# Mutating a minibinder against an immunity protein 30 domain

A protein surface that mixes charged and nonpolar groups poses a double problem: a binder must cover the hydrocarbon without stripping water from charges that it cannot pair. The target here, an immunity protein 30 domain-containing protein from Lachnospiraceae, presented such a site, with a run of leucines bordered by acidic, basic and aromatic side chains. All structures and binding outcomes below were computed, not measured.

Target sequence: MLNTVKNIINKRVKLHEEDYYRIEECRNELIEILSKDELLTIDILNQLDDEEISYVSEVFEEIADNLNSVNYIDCLEKIYIKYPHLLLKYAIEAAKNNTDM

Starting binder, 92 residues: MSEEEEERLEKVRRQAFRAALALGSAIRRRMEKNGGELTEEEEEEFRELYELAREYYAERGISLSSDLSSFIEALIDYEDLTEEEVLALLSQ

Predicted starting complex, target first:
């Protein structure tokens, strides 16, 4: 699963910003894989670098809505501490709002 | 100017652009929630986060604008800005 996620991210990274349909396709693939199991998702996210996290952050909210997992939110908050330069504090806040605490 | 160095700078520039978009999106959402304004606490928090990112990217060769007020104003209108326009605002 990790390599599958990394391959989707790499495809997303190479797409031109105007390629809306292919970008959305990549986002939907990430949502599907990362919404299946909270432990798998946390394990994968902890193995991604800052570039990869930046692109997954596009779908943090959707994953949060599907998982409804406090553990997933805790994972995202740790990722924020690790990569504060990505400025993801509020993307994570939005994901938290989709989660029952 | 090596191909590797050129690729490195382009990756860092893209990362800075994406971080700026994330901050701009957050500013717009917060202003919408608040009825069109940021509280003083929210503005200070955004300034602190922006300065941290500015320092990080400067160390890696990408200069972001030091005028956060102008940057925030432009990001409020982000949906009307092109990628090129946002990148121009990030450059000094």
């Amino acid at each position: 699963m990790l390599n599958t996620v990394k391959n989707i991210i790499n495809k997303r990274v190479k797409l031109h910003e105007e390629d809306y349909y292919r970008i959305e396709e990549c986002r939907n693939e990430l949502i599907e894989i990362l919404s299946k199991d909270e432990l798998l998702t946390i394990d994968i996210l902890n193995q991604l670098d800052d570039e990869e996290i930046s692109y997954v952050s596009e779908v943090f909210e959707e994953i949060a809505d599907n998982l409804n997992s406090v553990n997933y939110i805790d994972c995202l908050e740790k990722i924020y501490i690790k990569y504060p330069h990505l400025l993801l504090k509020y993307a994570i806040e939005a994901a938290k709002n989709n989660t029952d605490m | 100017m090596s191909e590797e160095e050129e690729e490195r700078l382009e990756k860092v520039r893209r990362q800075a652009f994406r971080a700026a978009l994330a901050l701009g999106s957050a500013i717009r959402r917060r202003m919408e929630k608040n009825g069109g304004e940021l509280t003083e606490e929210e503005e200070e928090e955004f300034r602190e986060l922006y300065e941290l990112a500015r320092e990080y990217y400067a160390e890696r060769g990408i200069s972001l604008s030091s005028d956060l007020s102008s940057f925030i104003e432009a990001l409020i209108d982000y949906e009307d800005l092109t990628e090129e326009e946002v990148l121009a605002l990030l450059s000094q």

The starting binder engaged the site mainly through helices 1 and 2, which met the target's stretch from Pro84 to Tyr90. Arginines on helix 1 also paired with target glutamates. Each trial mutated the best design so far, called the template, and was compared with it. Target residues are always identified as such; all others belong to the binder.

## Trial 1: Q15L+S63P

The Q15L+S63P variant was predicted to be a better binder than the starting design. On helix 1, Gln15 had hydrogen-bonded to target Asp50 and touched target Leu86. Leu15 gave up the hydrogen bond and lay against target Asp50 and Glu51, a reminder that even acidic residues offer carbon atoms for packing. Loop position 63 had no lasting target contact as serine or proline, though proline can stiffen a loop. Their contributions could not be separated, and both mutations entered the template.

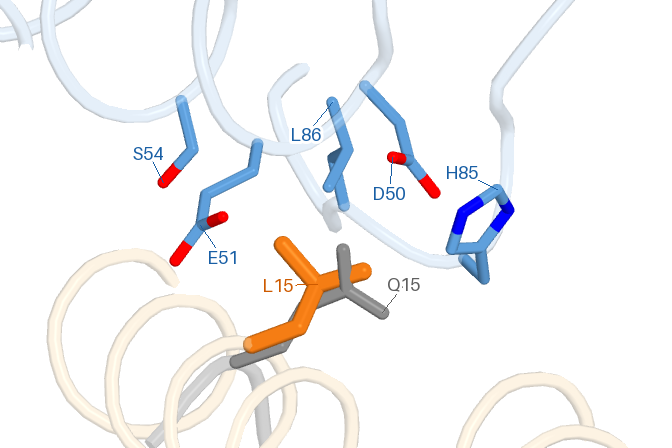
Q15L beside target Asp50, Glu51 and Leu86, with the old side chain gray, the new one orange and target residues blue. Only one of the repeated predictions is pictured each time, with dashes for its possible hydrogen bonds; some don't hold up in repeat predictions, and the text doesn't count them.

## Trial 2: F17H+R60L+E83P

With F17H+R60L+E83P present, the binder's modelled hold loosened greatly, and the template was kept. Glu83 on helix 4 had made a backbone hydrogen bond with target Glu17 despite their like charges, whereas Pro83 made no stable contact. His17 only grazed that glutamate, and position 60 stayed off the interface. Proline may have distorted its helix, and helix 1 also lost packing on target Leu86 and Leu87.

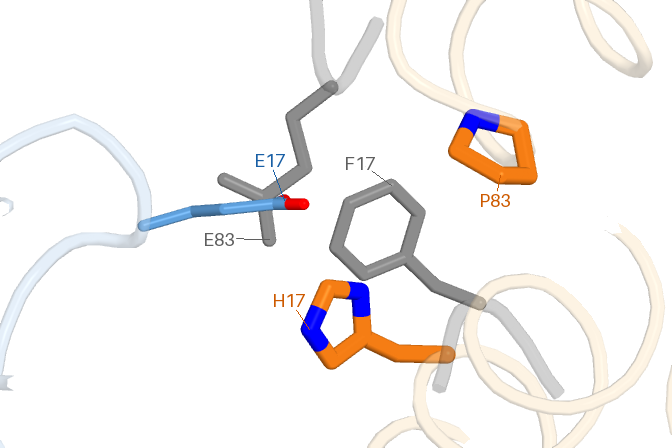
E83P and F17H near target Glu17, with the old binder laid onto the new pose.

## Trial 3: L15V+E45V+L52I

The mutations L15V+E45V+L52I brought a steep decline in predicted binding and were dropped. In the template, Leu15 had rested on target Asp50 and Glu51, Glu45 had bonded to target Lys89 and Tyr90, and Leu52 had touched target Pro84. The variant could not be placed reliably, so its contacts were unknown. Removal of the Glu45 charge was one possible cause, and the low helix propensity of β-branched residues another.

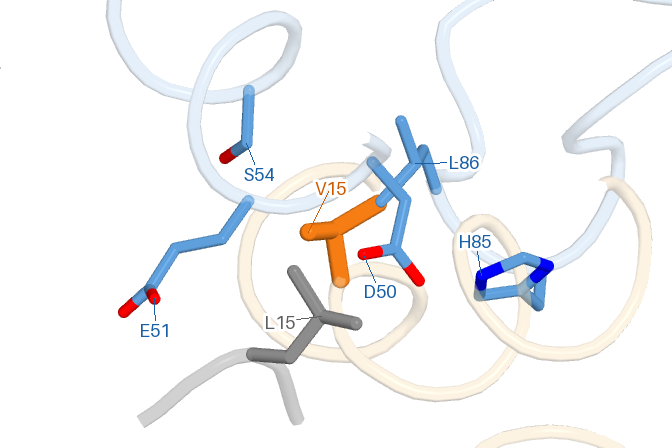
L15V laid onto the earlier design's pose, near target Asp50, Glu51 and Leu86.

## Trial 4: A22E+L49D+I76V

With A22E+L49D+I76V, computed binding improved over the template. Ala22 on helix 1 had scarcely reached the target's leucines, while the longer Glu22 packed against target Leu88. On helix 2, Leu49 had leaned on target Lys89 and Tyr90, and Asp49 instead formed a salt bridge with that lysine. Position 76 lay away from the target.

Added reach and charge pairing plausibly outweighed the loss of Arg29's salt bridge to target Glu61 and Glu45's hydrogen bond to target Tyr90. All three mutations were carried forward.

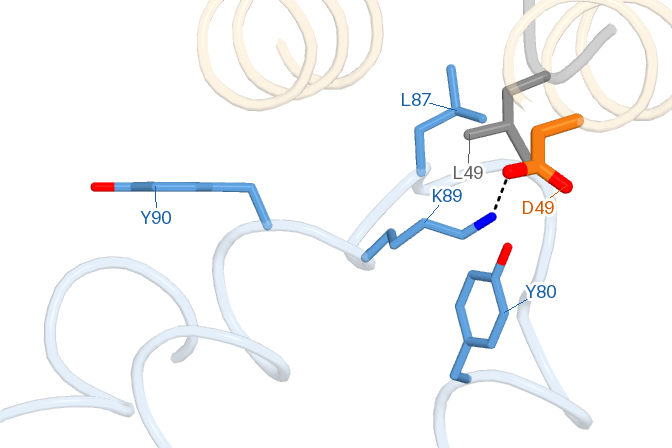
L49D among target Tyr80, Leu87, Lys89 and Tyr90.

## Trial 5: E22A+E43L+D49L

The set E22A+E43L+D49L underperformed the template in the predictions and was not adopted. Restoring Ala22 and Leu49 removed the packing on target Leu88 and position 49's salt bridge to target Lys89, although the Arg29 and Glu45 bonds returned. Position 43 did not engage the target. Because Val76 remained, the result suggested that the previous gain had come from position 22, position 49 or both.

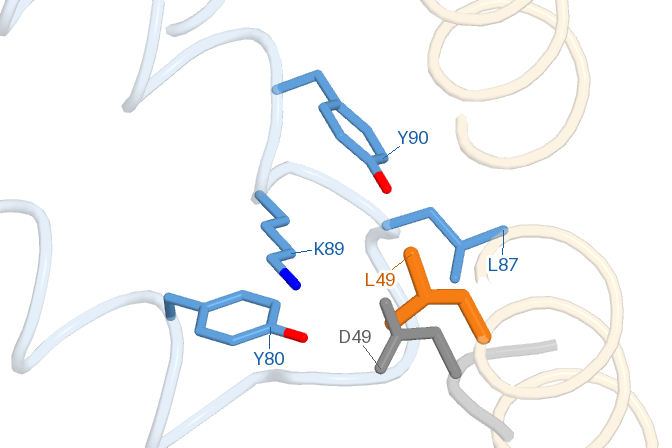
D49L among target Tyr80, Leu87, Lys89 and Tyr90.

## Trial 6: Y50L+Y56R+Y57L

The Y50L+Y56R+Y57L variant was modelled as a far worse binder than the template, which stayed in place. Of these helix 2 tyrosines, Tyr57 had packed against target His85 and hydrogen-bonded to its backbone, while Tyr50 had brushed target Leu87. Neither leucine kept contact. Arg56 still touched target His85, but helix 1 lost packing on target Leu86 and Leu88. New salt bridges to target Asp50 apparently could not compensate.

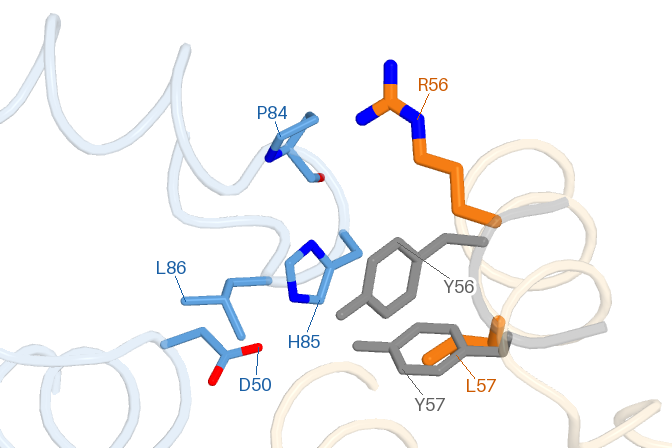
Y56R and Y57L near target Asp50, Pro84, His85 and Leu86.

## Trial 7: A19H+L23F+L52F

Once A19H+L23F+L52F was present, the predicted hold weakened sharply, and the set was discarded. Each larger residue found a partner: His19 hydrogen-bonded to the backbone of target His85, Phe23 stayed on target Leu87, and Phe52 covered target Pro84 and His85. Yet positions 15 and 19 lost target Leu86, and Glu22 lost target Leu88. The extra bulk may have propped the surfaces apart.

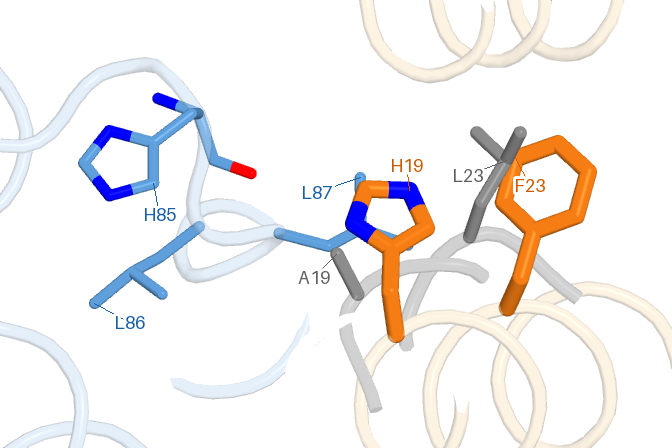
A19H and L23F beside target His85, Leu86 and Leu87.

## Trial 8: L52I+S69E

The change L52I+S69E left computed binding about the same and was not carried forward. Ile52 sat against target Pro84 as leucine had, and position 69 on helix 3 remained outside the interface. This tolerance made L52I an unlikely sole cause of the decline in trial 3.

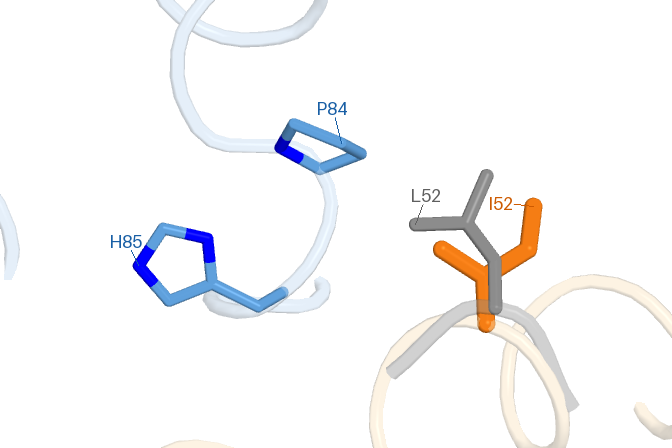
L52I beside target Pro84 and His85.

## Trial 9: A19K+Y57F

With A19K+Y57F, predicted binding deteriorated severely, so the template stood. No trustworthy placement emerged, leaving only the old contacts to reason from. Ala19 had nestled against target Leu86 and Leu87, a setting probably unsuited to a long, charged lysine. Phe57 lacked the hydroxyl that could bond to the backbone of target His85. Either mutation might have been responsible.

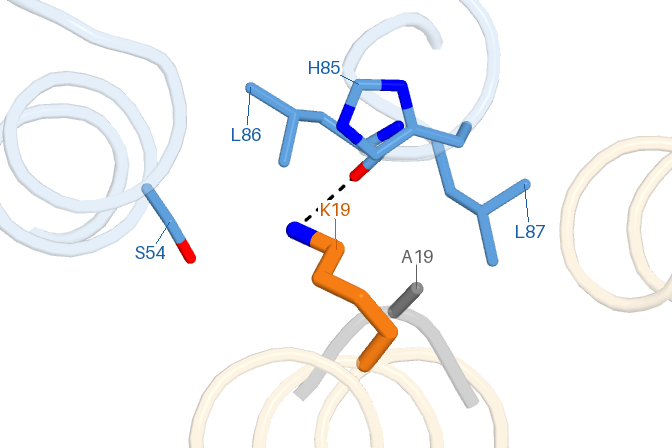
A19K with target Ser54, His85, Leu86 and Leu87.

## Trial 10: R8E+S91Q

The pair R8E+S91Q roughly matched the template in predicted binding and was not retained. Neither position 8 on helix 1 nor position 91 on helix 4 engaged the target before or after. Lys11 gained a salt bridge to target Asp49 without evident benefit, perhaps because water competes well for exposed charges.

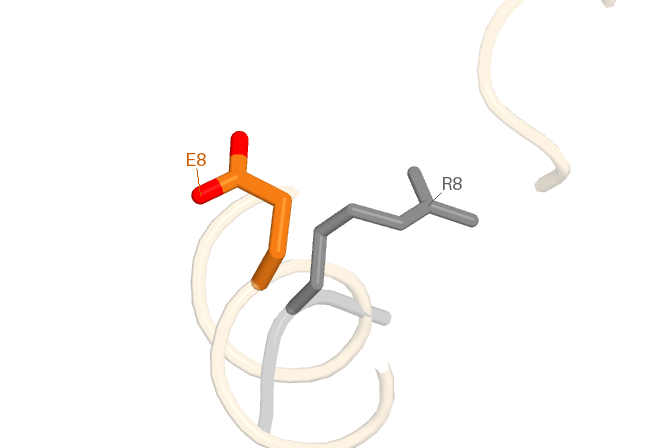
R8E, with no target residue close enough to be drawn.

## Trial 11: A53T+Y57R

The A53T+Y57R variant was predicted to bind far worse than the template and was set aside. Ala53 on helix 2 had touched target His85 and Leu87, but Thr53 kept only the leucine. Arg57 reproduced neither the tyrosine's packing nor its hydrogen bond at target His85. Every replacement of Tyr57 had thus accompanied a large decline, though always alongside other mutations.

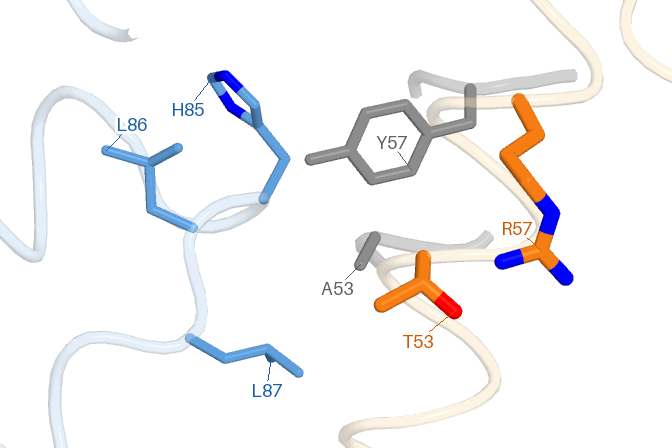
A53T and Y57R near target His85, Leu86 and Leu87.

## Trial 12: A19V+E22K+Y56W

With A19V+E22K+Y56W in place, the modelled hold loosened greatly, and the template was unchanged. Val19 still met target Leu86 and Leu87, and Trp56 still met target His85. Lys22, however, left target Leu88 and hydrogen-bonded to target Ser54 and Ser57, while Arg18 lost its own bonds to target Ser54. The lysine may have displaced its neighbour, although crowding by the other larger residues could not be excluded.

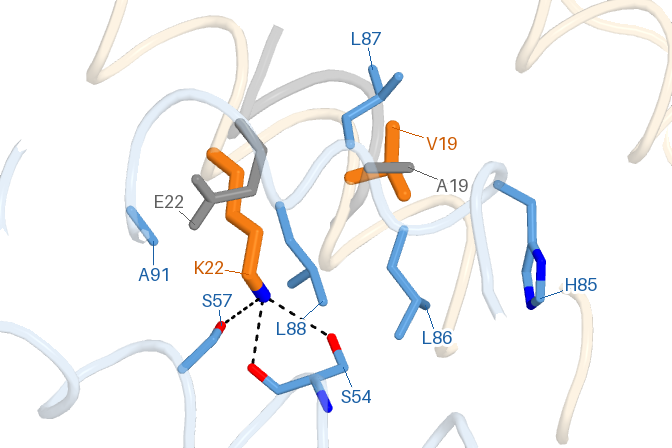
E22K and A19V near target Ser54, Ser57, Leu86, Leu87 and Leu88.

## Trial 13: L23I+E79P

The mutations L23I+E79P produced an improvement in predicted binding, and both joined the template. Ile23 on helix 1 packed against target Leu87, as Leu23 had, and loop position 79 stayed clear of the target. The contacts did not explain the gain. A snugger fit by isoleucine or a stiffer loop with proline were both possible.

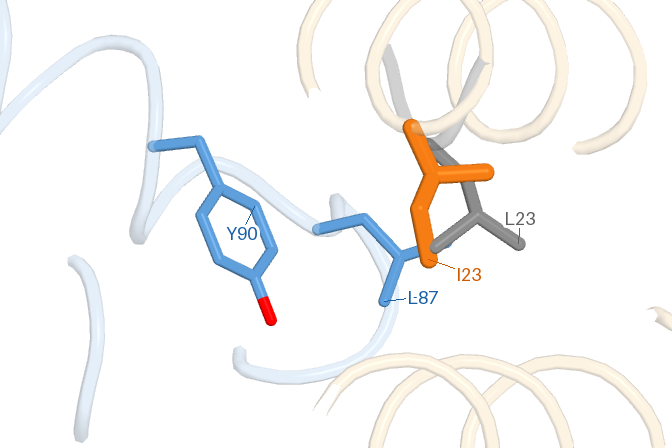
L23I beside target Leu87 and Tyr90.

## Trial 14: E48R+A53L

The set E48R+A53L fell short of the new template in computed binding and was dropped. Position 48 made no persistent target contact with either charge. Leu53 kept alanine's partners, target His85 and Leu87, but Ala19 and Glu22 came away from the target's leucines. A larger side chain on helix 2 seemed to cost helix 1 its close approach.

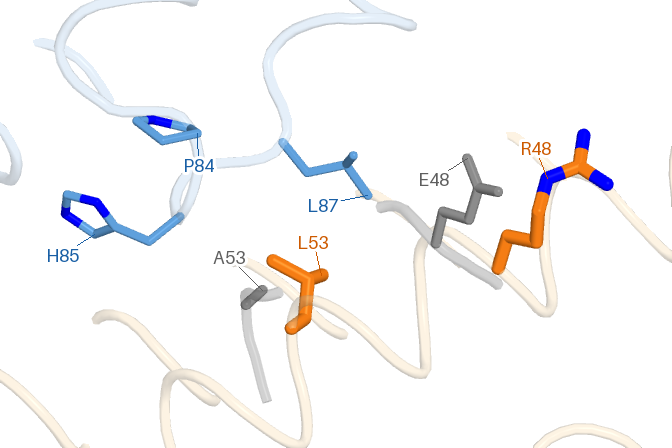
A53L and E48R with target Pro84, His85 and Leu87.

## Trial 15: L21R+A53L

The L21R+A53L variant was predicted to be a worse binder than the template, which was retained. Unlike Leu21, Arg21 reached the interface, pairing with target Glu58 but also approaching the positive target Arg12. Leu53 again touched target His85 and Leu87, and helix 1 again shed packing, now at Arg14, Leu15 and Ala19. Similar results with different partner mutations pointed to A53L as the likely burden.

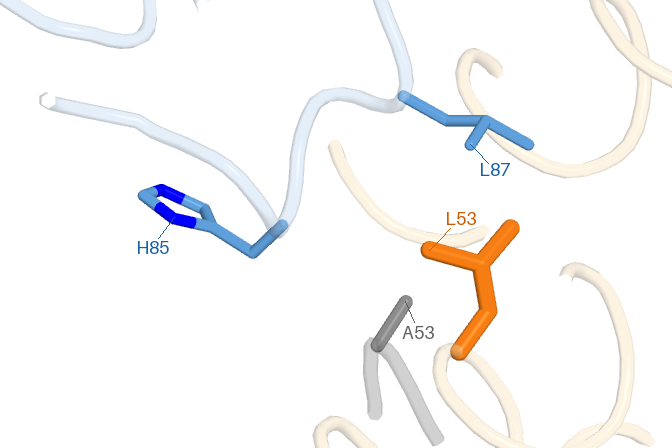
A53L beside target His85 and Leu87.

## Trial 16: R18L+D49E+Y56W

With R18L+D49E+Y56W, modelled binding deteriorated, and none of the mutations was kept. Arg18 on helix 1 had hydrogen-bonded to target Ser54, lain against target Tyr55 and paired with target Glu58. Leu18 offered packing alone. Glu49 gained a hydrogen bond to target Tyr80 but lost aspartate's bonds to target Lys89 and Tyr90, while Trp56 preserved the contacts with target His85. The lost polar interactions seemed the likeliest cause.

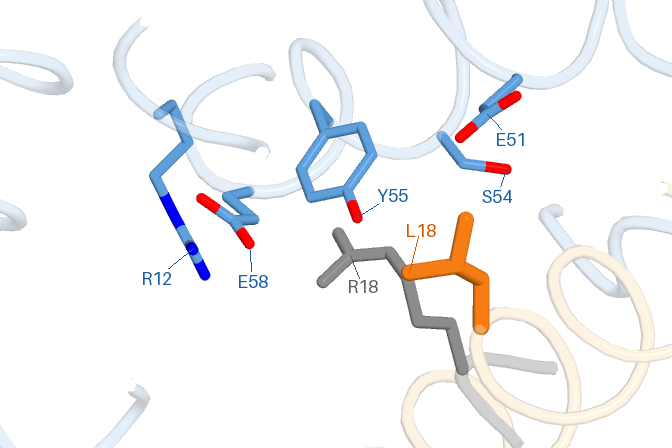
R18L among target Arg12, Ser54, Tyr55 and Glu58.

## Trial 17: R18N+E22D+F46L

When R18N+E22D+F46L was present, the expected hold weakened greatly, and the template stood. Asn18 kept a hydrogen bond to target Ser54 but no longer reached target Tyr55 or Glu58. Asp22 lost glutamate's packing on target Leu88 and its hydrogen bond to the backbone of target Ala91. Leu46 touched target Tyr90, as Phe46 had. Polarity without sufficient length apparently served this site poorly.

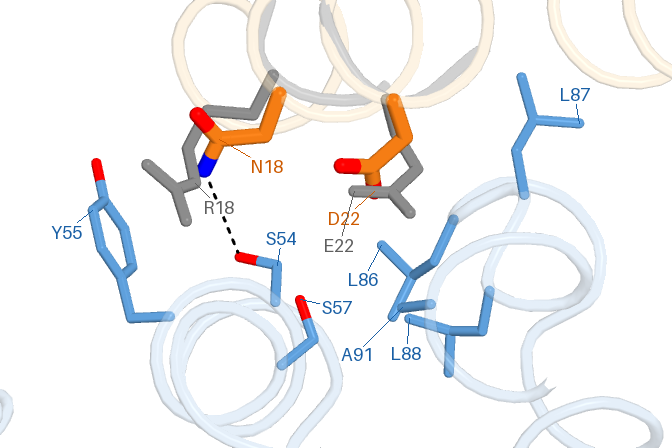
R18N and E22D near target Ser54, Tyr55, Leu88 and Ala91.

## The resulting design

The best design was the template from trial 13, carrying Q15L+A22E+L23I+L49D+S63P+I76V+E79P. It was predicted to bind far better than the start, with a confidently modelled interface.

Final sequence: MSEEEEERLEKVRRLAFRAALEIGSAIRRRMEKNGGELTEEEEEEFREDYELAREYYAERGIPLSSDLSSFIEALVDYPDLTEEEVLALLSQ

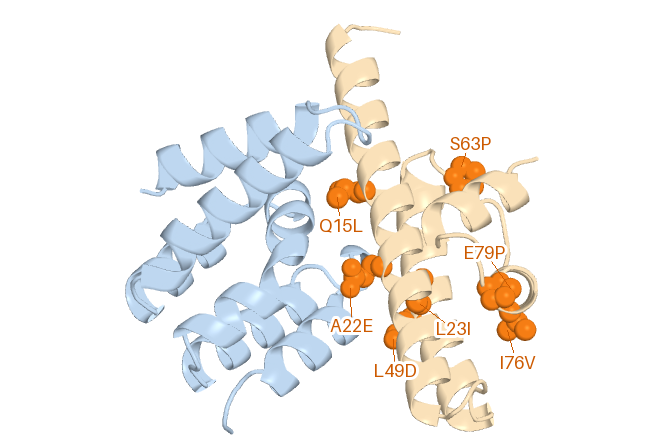
The whole final complex, with the target pale blue, the binder pale orange and side chains that differ from the start as orange spheres.

## What the predictions favored

Because mutations came in groups, preferences at single positions remained inferences. At the centre, the predictions favored small residues, Ala19 and Ala53, against target His85, Leu86 and Leu87. Around them, they favored aliphatic side chains at 15, 23 and 52, and tyrosines at 56 and 57 to pack and hydrogen-bond at target His85. Ala26 and Phe46 covered target Tyr90.

Polar positions appeared to need both suitable charge and suitable length: Arg18 for target Ser54 and Glu58, Glu22 for target Leu88 and Ala91, and Glu45 and Asp49 for target Lys89. Arg14 and Arg30 added salt bridges to target Glu51 and Glu93.

The predictions argued against enlarging positions 19 or 53, replacing Tyr57, shortening Arg18, and shortening Glu22 or reversing its charge. New contacts elsewhere did not rescue variants that lost helix 1's packing against the target's leucines.